The target is DNA-deoxyinosine glycosylase from the PVC group.

Target sequence: MSNSFPPVLDRHTHTLILGTMPGTESLRQQQYYAHPRNAFWPIMGTIFGFDPNLPYSARLAELNRHGIGLWDTLKSCERPGSLDAKIKNARYNDFFKLFKSYPNLQNICLNGRGAEKFFRYCCDPEKIPGMKIFLLPSTSPAYAAMSYPQKLEIWRNCLF

Starting binder: LPYSRRFTADVPAEREDDGNQAYEDIATFLFKNPLKVRLGFLMAAVPGTGRVRADVNLEAESERDVERLADFVRNHPFFQQ

Co-folded model of the target and the binder:
């Protein structure tokens, strides 16, 4: 049984980035996207102009300063390893409660197909018609169908 | 954004991999043609039906940019039936 992290956002957040569930290294370090080969932080640093090797709290502050928040679709699950295909006994986060508490959220960016798949279980997109929802290529090192420059350009177009 | 285009496909579940390929083809087109277009792509099974639904939403500041990507999507085999 693994538990995901609390959401990271504030009253100015307009865009929430969702993964499925923290991977093994992220759970070990208790940090979003901690695997050294995950492209997330290099991509964020490039888009928003900060050093992706800053201390974790400083990296989170950079995201929040640009109106970017973090969460995951799952609250808890059972998963051997880090592969989304192996997820069992999933429990979902409550997005309607979050959206009520953070009314400036306008955009949901789904980090990978797993996040997109599970998001439909968390929240019917037709019940949040004012929310714009975008699928982004997974930053996970396991997603090799796209190169880093391809991922970066799609992430840049979505976020910037 | 001021310009948007929307596409929907409803297909048998065995064609889900074709939808995944369509997403990758669209993303590759964006990379090779650096258009300033926000790509929304959602695909999910319709419970109890044996079908999947794919929705594509494109948004841009430029009508030319959104139409160029929309033309690619419109002509993609997955969306033409």
């Amino acid at each position: 049984m693994s538990n995901s992290f609390p959401p990271v956002l504030d009253r100015h957040t307009h865009t929430l980035i969702l993964g499925t569930m923290p991977g093994t290294e992220s759970l070990r370090q208790q940090q979003y996207y901690a695997h050294p080969r995950n492209a997330f932080w290099p991509i964020m640093g490039t888009i928003f102009g900060f050093d992706p090797n800053l201390p974790y709290s400083a990296r989170l502050a950079e995201l929040n300063r640009h109106g970017i928040g973090l969460w995951d679709t799952l609250k808890s699950c059972e998963r051997p390893g880090s592969l989304d295909a192996k997820i069992k006994n999933a429990r979902y986060n409550d997005f309607f409660k979050l959206f009520k508490s953070y009314p400036n959220l306008q955009n949901i960016c789904l980090n990978g197909r797993g996040a997109e798949k599970f998001f439909r279980y968390c929240c019917d997109p037709e019940k949040i018609p004012g929310m714009k929802i975008f699928l982004l290529p997974s930053t996970s090192p396991a997603y090799a169908a796209m190169s880093y420059p391809q991922k970066l350009e799609i992430w840049r177009n979505c976020l910037f | 954004l001021p310009y948007s285009r929307r596409f929907t496909a409803d297909v048998p579940a065995e064609r889900e991999d074709d939808g995944n390929q369509a997403y990758e083809d669209i993303a590759t087109f964006l990379f090779k043609n650096p258009l300033k277009v926000r790509l929304g792509f959602l695909m999910a099974a319709v419970p109890g039906t044996g079908r999947v639904r794919a929705d594509v939403n494109l948004e841009a500041e430029s009508e030319r940019d959104v139409e160029r990507l929309a033309d690619f999507v419109r002509n993609h085999p997955f969306f033409q039936q």

All structures and outcomes described here are computed predictions, untested by experiment.

Problem: With the starting binder as the baseline, what does F31A/R38T do in its first helix and second strand?

Solution: The variant comes out behind in the prediction. Binder F31 rests against target P149, Q150 and E153, while binder R38 touches target F134 and hydrogen-bonds to N107 and the C158 backbone. The variant cannot be placed reliably. The shorter side chains probably give up these contacts, though neither can be blamed alone.

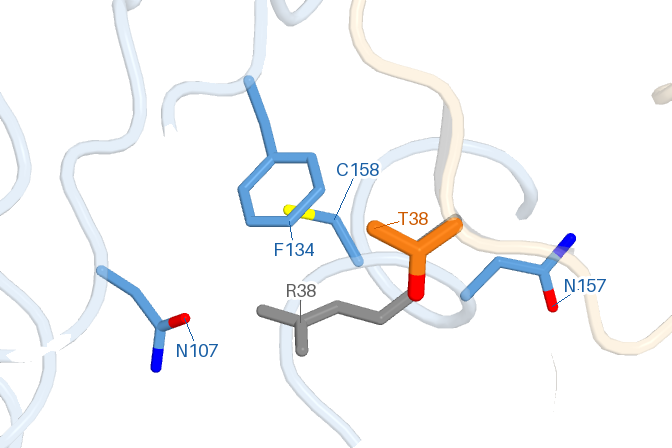
R38T is overlaid on the baseline pose near target N107, F134 and C158, with the old side chain gray, the new one orange and target residues blue. Throughout, dashed lines are the polar contacts of just the one model drawn; a bond that most other predictions lack is treated as absent in the text.

Problem: How does L42R, on the binder's second strand, compare with the baseline?

Solution: It underperforms in silico. Binder L42 lies against target E116, R120 and I133, and the arginine variant has no dependable pose. Although arginine could pair with target E116, it may lose nonpolar contact with I133 and be repelled by R120.

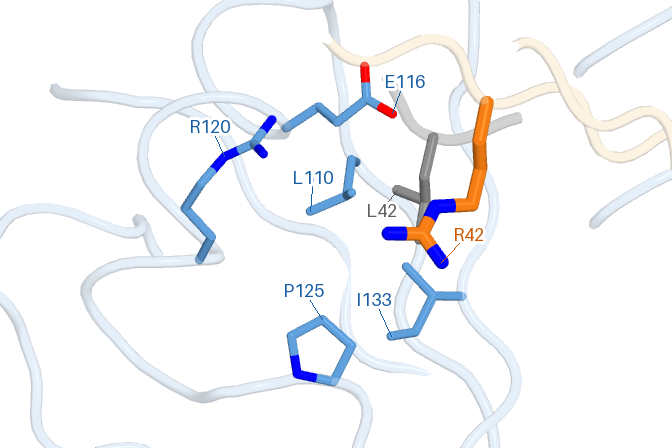
L42R is shown among target L110, E116, R120, P125 and I133.

Problem: What happens when the same strand carries R38N/L42E?

Solution: The modelled interaction gets weaker, so the starting binder remains the baseline. The variant's placement is too uncertain to reveal contacts. Asparagine may fall short of the hydrogen bonds that binder R38 makes, and glutamate may be poorly suited to target I133 and the acidic E116.

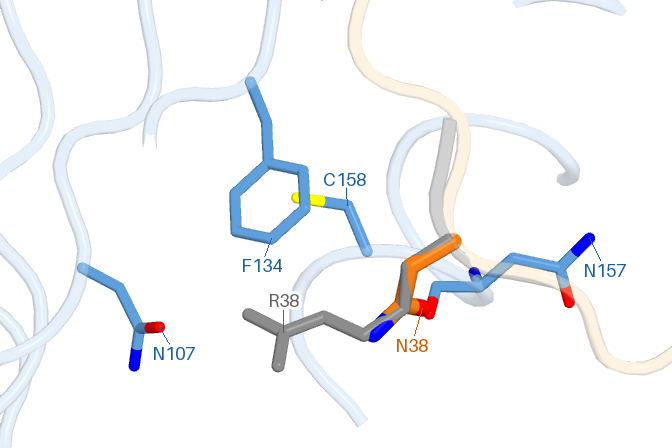
R38N is superimposed on the baseline pose beside target N107, F134 and C158.

Problem: What is the effect of F31W/F41V, in the binder's first helix and second strand?

Solution: The prediction is about unchanged, and the baseline stays. Binder W31 covers target P149, Q150 and E153 as phenylalanine does, suggesting that either ring suits this patch. Where binder F41 only grazes target E116 and L135, V41 sits against L135 and forms a backbone hydrogen bond with it, without any net benefit for the pair.

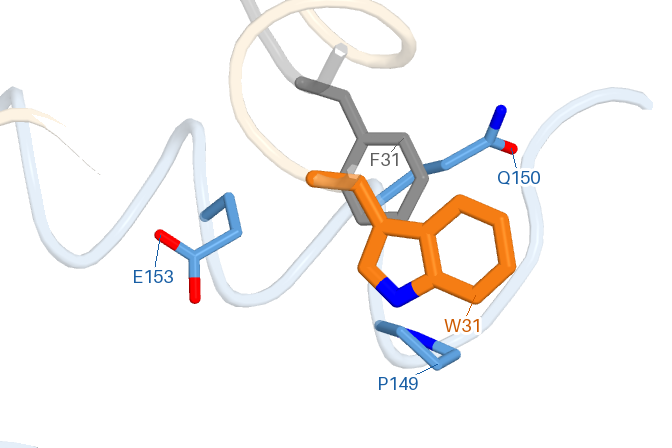
F31W appears against target P149, Q150 and E153.

Problem: How does the binder fare with L42Y on its second strand?

Solution: It comes out ahead in the prediction and becomes the baseline. Tyrosine keeps leucine's contacts with target E116 and I133 but loses R120. Elsewhere, binder L30 and L39 engage target N157, while some contacts disappear, including the hydrogen bond from binder E24 to target Y143. A ring may suit this partly nonpolar site, but the local contacts alone do not explain the gain.

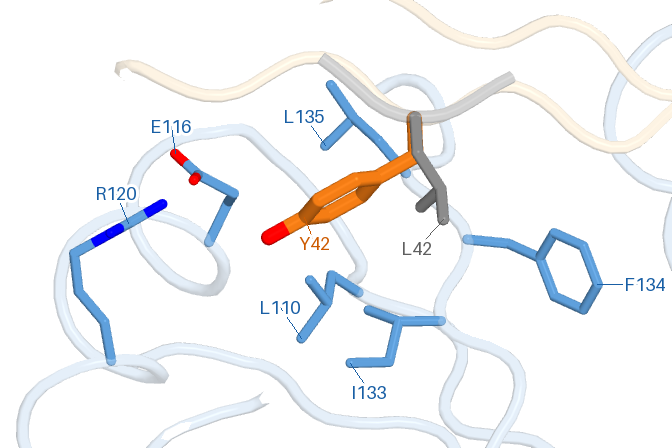
L42Y is shown near target E116, R120 and I133, with the previous binder laid onto the new pose.

Problem: What does Y23W do in the binder's first helix?

Solution: The modelled interaction gets much stronger, and Y23W is carried forward. Binder Y23 hydrogen-bonds to the backbone of target L135 and touches P137, M146 and I154. Tryptophan keeps that packing and extends it to target L135 and L136. Its broader ring probably fills this hydrophobic patch more completely, outweighing the backbone hydrogen bonds lost elsewhere to target N157.

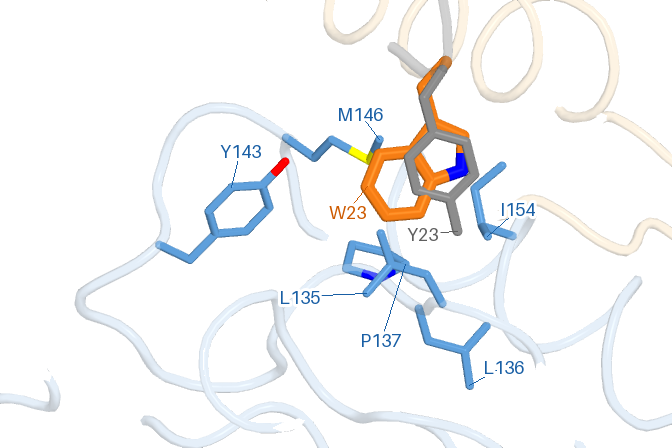
Y23W is surrounded by target L135, L136, P137, M146 and I154.

Problem: What follows from K36L/R38L, in a binder loop and the strand after it?

Solution: The predicted effect is strongly negative. In the baseline, binder K36 and R38 both lean on target F160, and the variant has no trustworthy pose. Removing the positive charge near target K132 might seem helpful, but branched leucines may lack the reach and flexibility needed here.

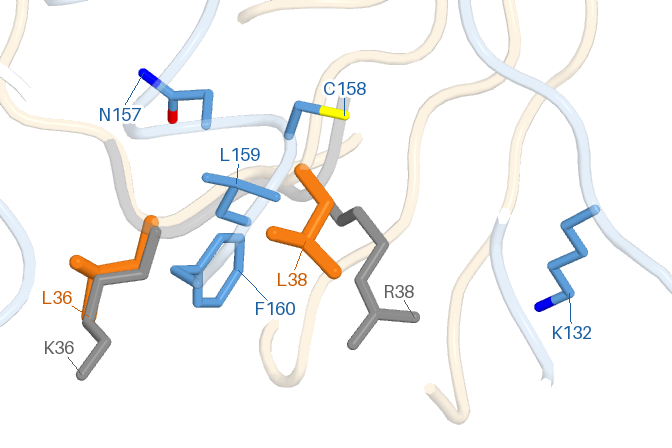
K36L/R38L is overlaid on the baseline pose near target K132, C158 and F160.

Problem: How does L30H/L35T, in the binder's first helix and the following loop, affect the design?

Solution: This variant falls far behind in the prediction. Binder L30 rests on target E153 and N157, and binder L35 brushes N157. No reliable pose shows the replacements. Exchanging both leucines for polar residues may disturb packing against the target helix or within the binder itself.

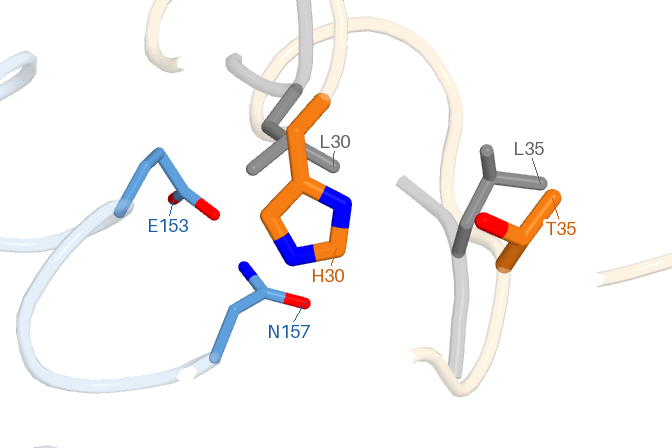
L30H/L35T is laid onto the baseline pose beside target E153 and N157.

Problem: What does N20Y/V52L change in the binder's first helix and third strand?

Solution: The variant outperforms the baseline in silico and replaces it. Binder N20 hardly reaches target R113, whereas Y20 lies against R113, E116 and L135 and hydrogen-bonds to E116, R120 and the R113 backbone. Binder L52 reaches target R120, where valine has no steady contact, and binder E16 trades its salt bridge with target R113 for bridges to K117 and R120. Tyrosine's ring and hydroxyl plausibly suit this mixed surface, but the credit belongs to the pair.

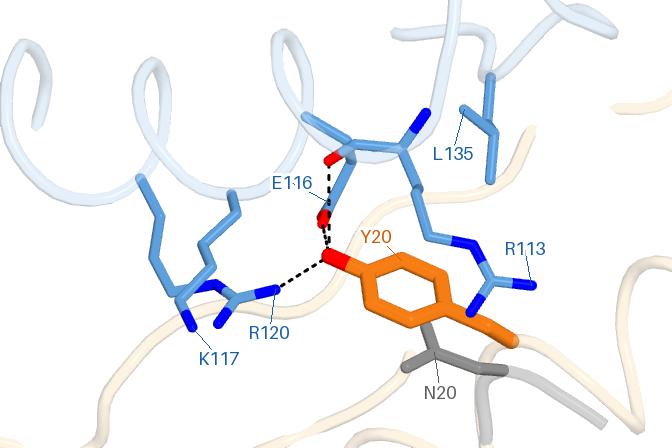
N20Y is shown near target R113, E116, R120 and L135, with the previous binder laid onto the new pose.

Problem: What is the result of G40Y on the binder's second strand?

Solution: The variant is expected to be a much weaker binder. Binder G40 skims target I133 and F134. Tyrosine adds packing against target K132 and F134, but binder L35, R38 and A44 lose contacts with target N157, C158 and P125, respectively. The bulky ring may wedge the strand away from a surface that glycine lets it approach.

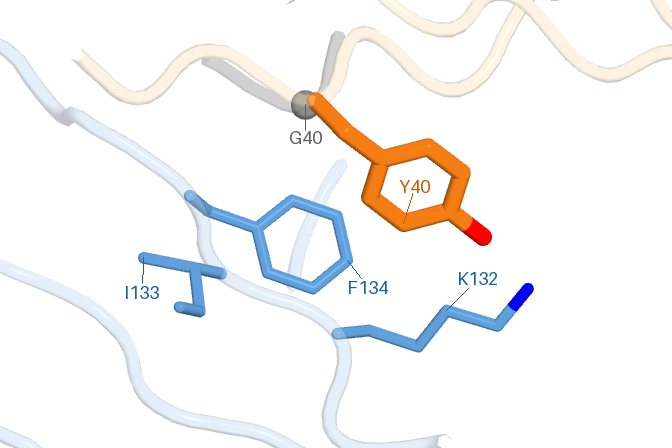
G40Y appears beside target K132, I133 and F134.

Problem: How does E24D/G40S, in the binder's first helix and second strand, perform?

Solution: It underperforms in silico. Binder E24 forms a salt bridge with target R113 and a hydrogen bond with Y143, while the shorter aspartate makes neither and only grazes Y143. Binder S40 gains a hydrogen bond to the backbone of target I133 and rests on F134. Lost reach at position 24 is a plausible cause, though crowding at position 40 may contribute.

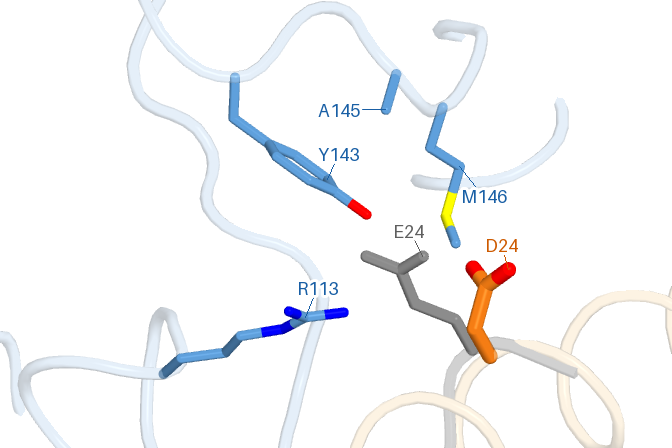
E24D is shown with target R113, Y143, A145 and M146.

Problem: What comes of L30K/Y42F, also in the binder's first helix and second strand?

Solution: The variant comes out about level in the prediction, and neither mutation is kept. Binder K30 turns leucine's faint contact with target N157 into packing and a hydrogen bond, while binder L35 loses its backbone bond to that residue. Binder F42 keeps tyrosine's contacts with target P125 and I133 and adds L110, E116, F119 and R120. The hydroxyl seems dispensable in this baseline, unless the mutations offset each other.

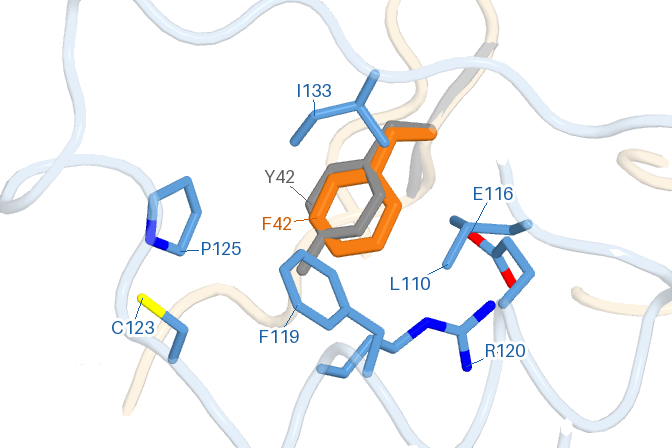
Y42F sits among target L110, F119, R120, P125 and I133.

Problem: What does R38M do on the binder's second strand?

Solution: The predicted effect is negative. Methionine preserves packing against target F134 and C158 and removes the like charge near K132, but it loses arginine's hydrogen bond to the C158 backbone. This suggests that the polar tip of binder R38 is worth more than any repulsion it causes, consistent with the earlier variants that replace it.

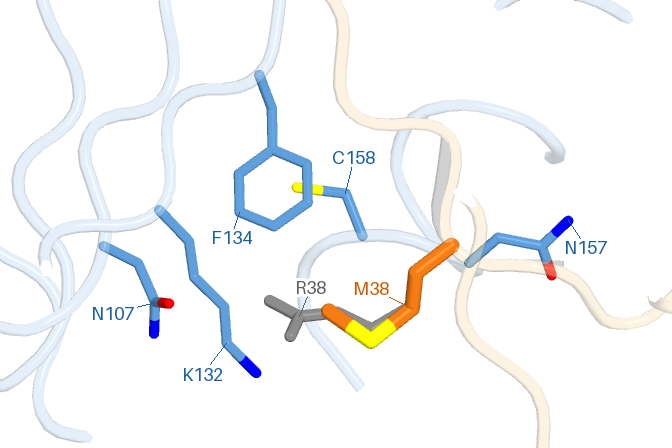
R38M is shown near target N107, K132, F134 and C158.

Problem: How does the binder respond to E16W in its first helix?

Solution: The modelled interaction gets much weaker. Binder E16 forms salt bridges with target K117 and R120. Tryptophan lies against both, and against target R113, but cannot complement their charge. Binder Y20 also loses its hydrogen bonds to target E116 and the R113 backbone. This basic patch appears to need the acid, and a new salt bridge from binder D17 to target R113 does not compensate.

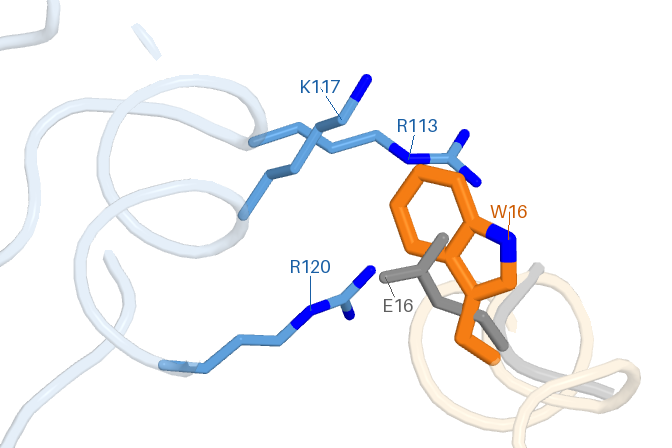
E16W faces target R113, K117 and R120.

Problem: What happens with D10E/D55V, on the binder's first and third strands?

Solution: The predicted effect is positive, and both mutations join the baseline. Binder position 10 has no steady target contact before or after, and V55 only just reaches target E126. Binder Y42 and A44 newly engage E126, while some contacts elsewhere are lost. Removing a negative charge may let this acidic target loop approach, but that is an inference, and neither mutation is tried alone.

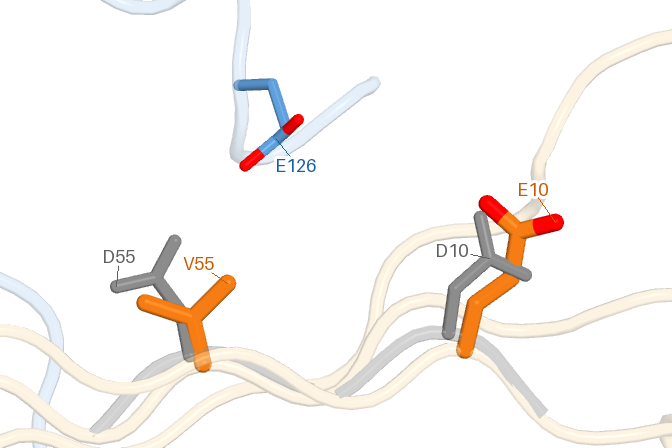
D10E/D55V is shown with target E126.

Problem: How does L39F, on the binder's second strand, compare?

Solution: The modelled interaction stays about the same, so the baseline keeps leucine. Either side chain makes only glancing contact with target F134, which probably leaves the ring little to contribute.

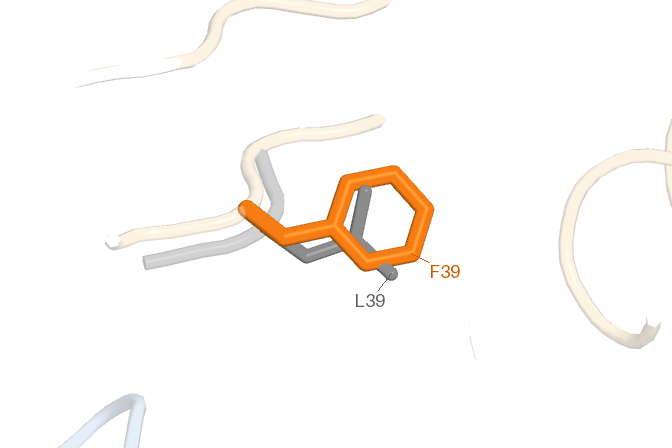
L39F is shown with no target residue near enough to draw.

The best design overall carries D10E/N20Y/Y23W/L42Y/V52L/D55V. Its interface is modelled with confidence, and it is expected to be a much stronger binder than the starting design.

Final sequence: LPYSRRFTAEVPAEREDDGYQAWEDIATFLFKNPLKVRLGFYMAAVPGTGRLRAVVNLEAESERDVERLADFVRNHPFFQQ

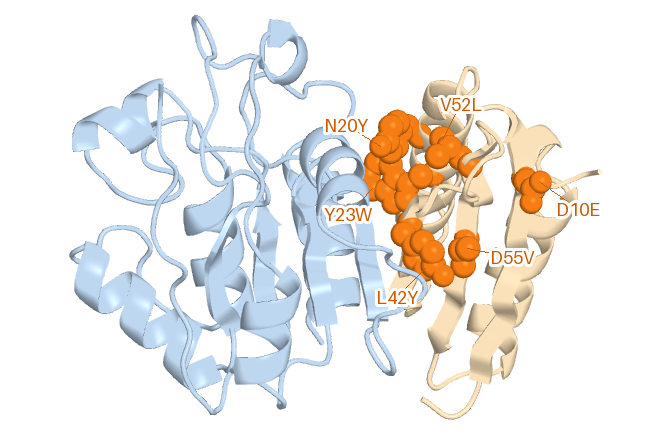
The final complex shows the target in pale blue and the binder in pale orange, with side chains that differ from the start as orange spheres.

Against this target, the predictions favor aromatic and acidic side chains along the binder's first helix. Tryptophan at position 23 gives the clearest gain, covering the hydrophobic patch around target L135, P137 and M146. Tyrosine at 20, introduced with leucine at 52, adds packing and hydrogen bonds around target R113, E116 and R120, while a ring at 31 covers target P149, Q150 and E153. Glutamate is favored at 16, facing target K117 and R120, and probably at 24, reaching target R113 and Y143.

On the binder's strands, the predictions favor arginine at 38 for its hydrogen bonding, glycine at 40 and an aromatic residue at 42 against target I133. Valine at 55, near target E126, is favored in combination with glutamate at 10. The predictions argue against bulk at 40, charge at 42, polar replacements at 30 and 35 together, and trading the charged groups at 16 or 38 for packing alone.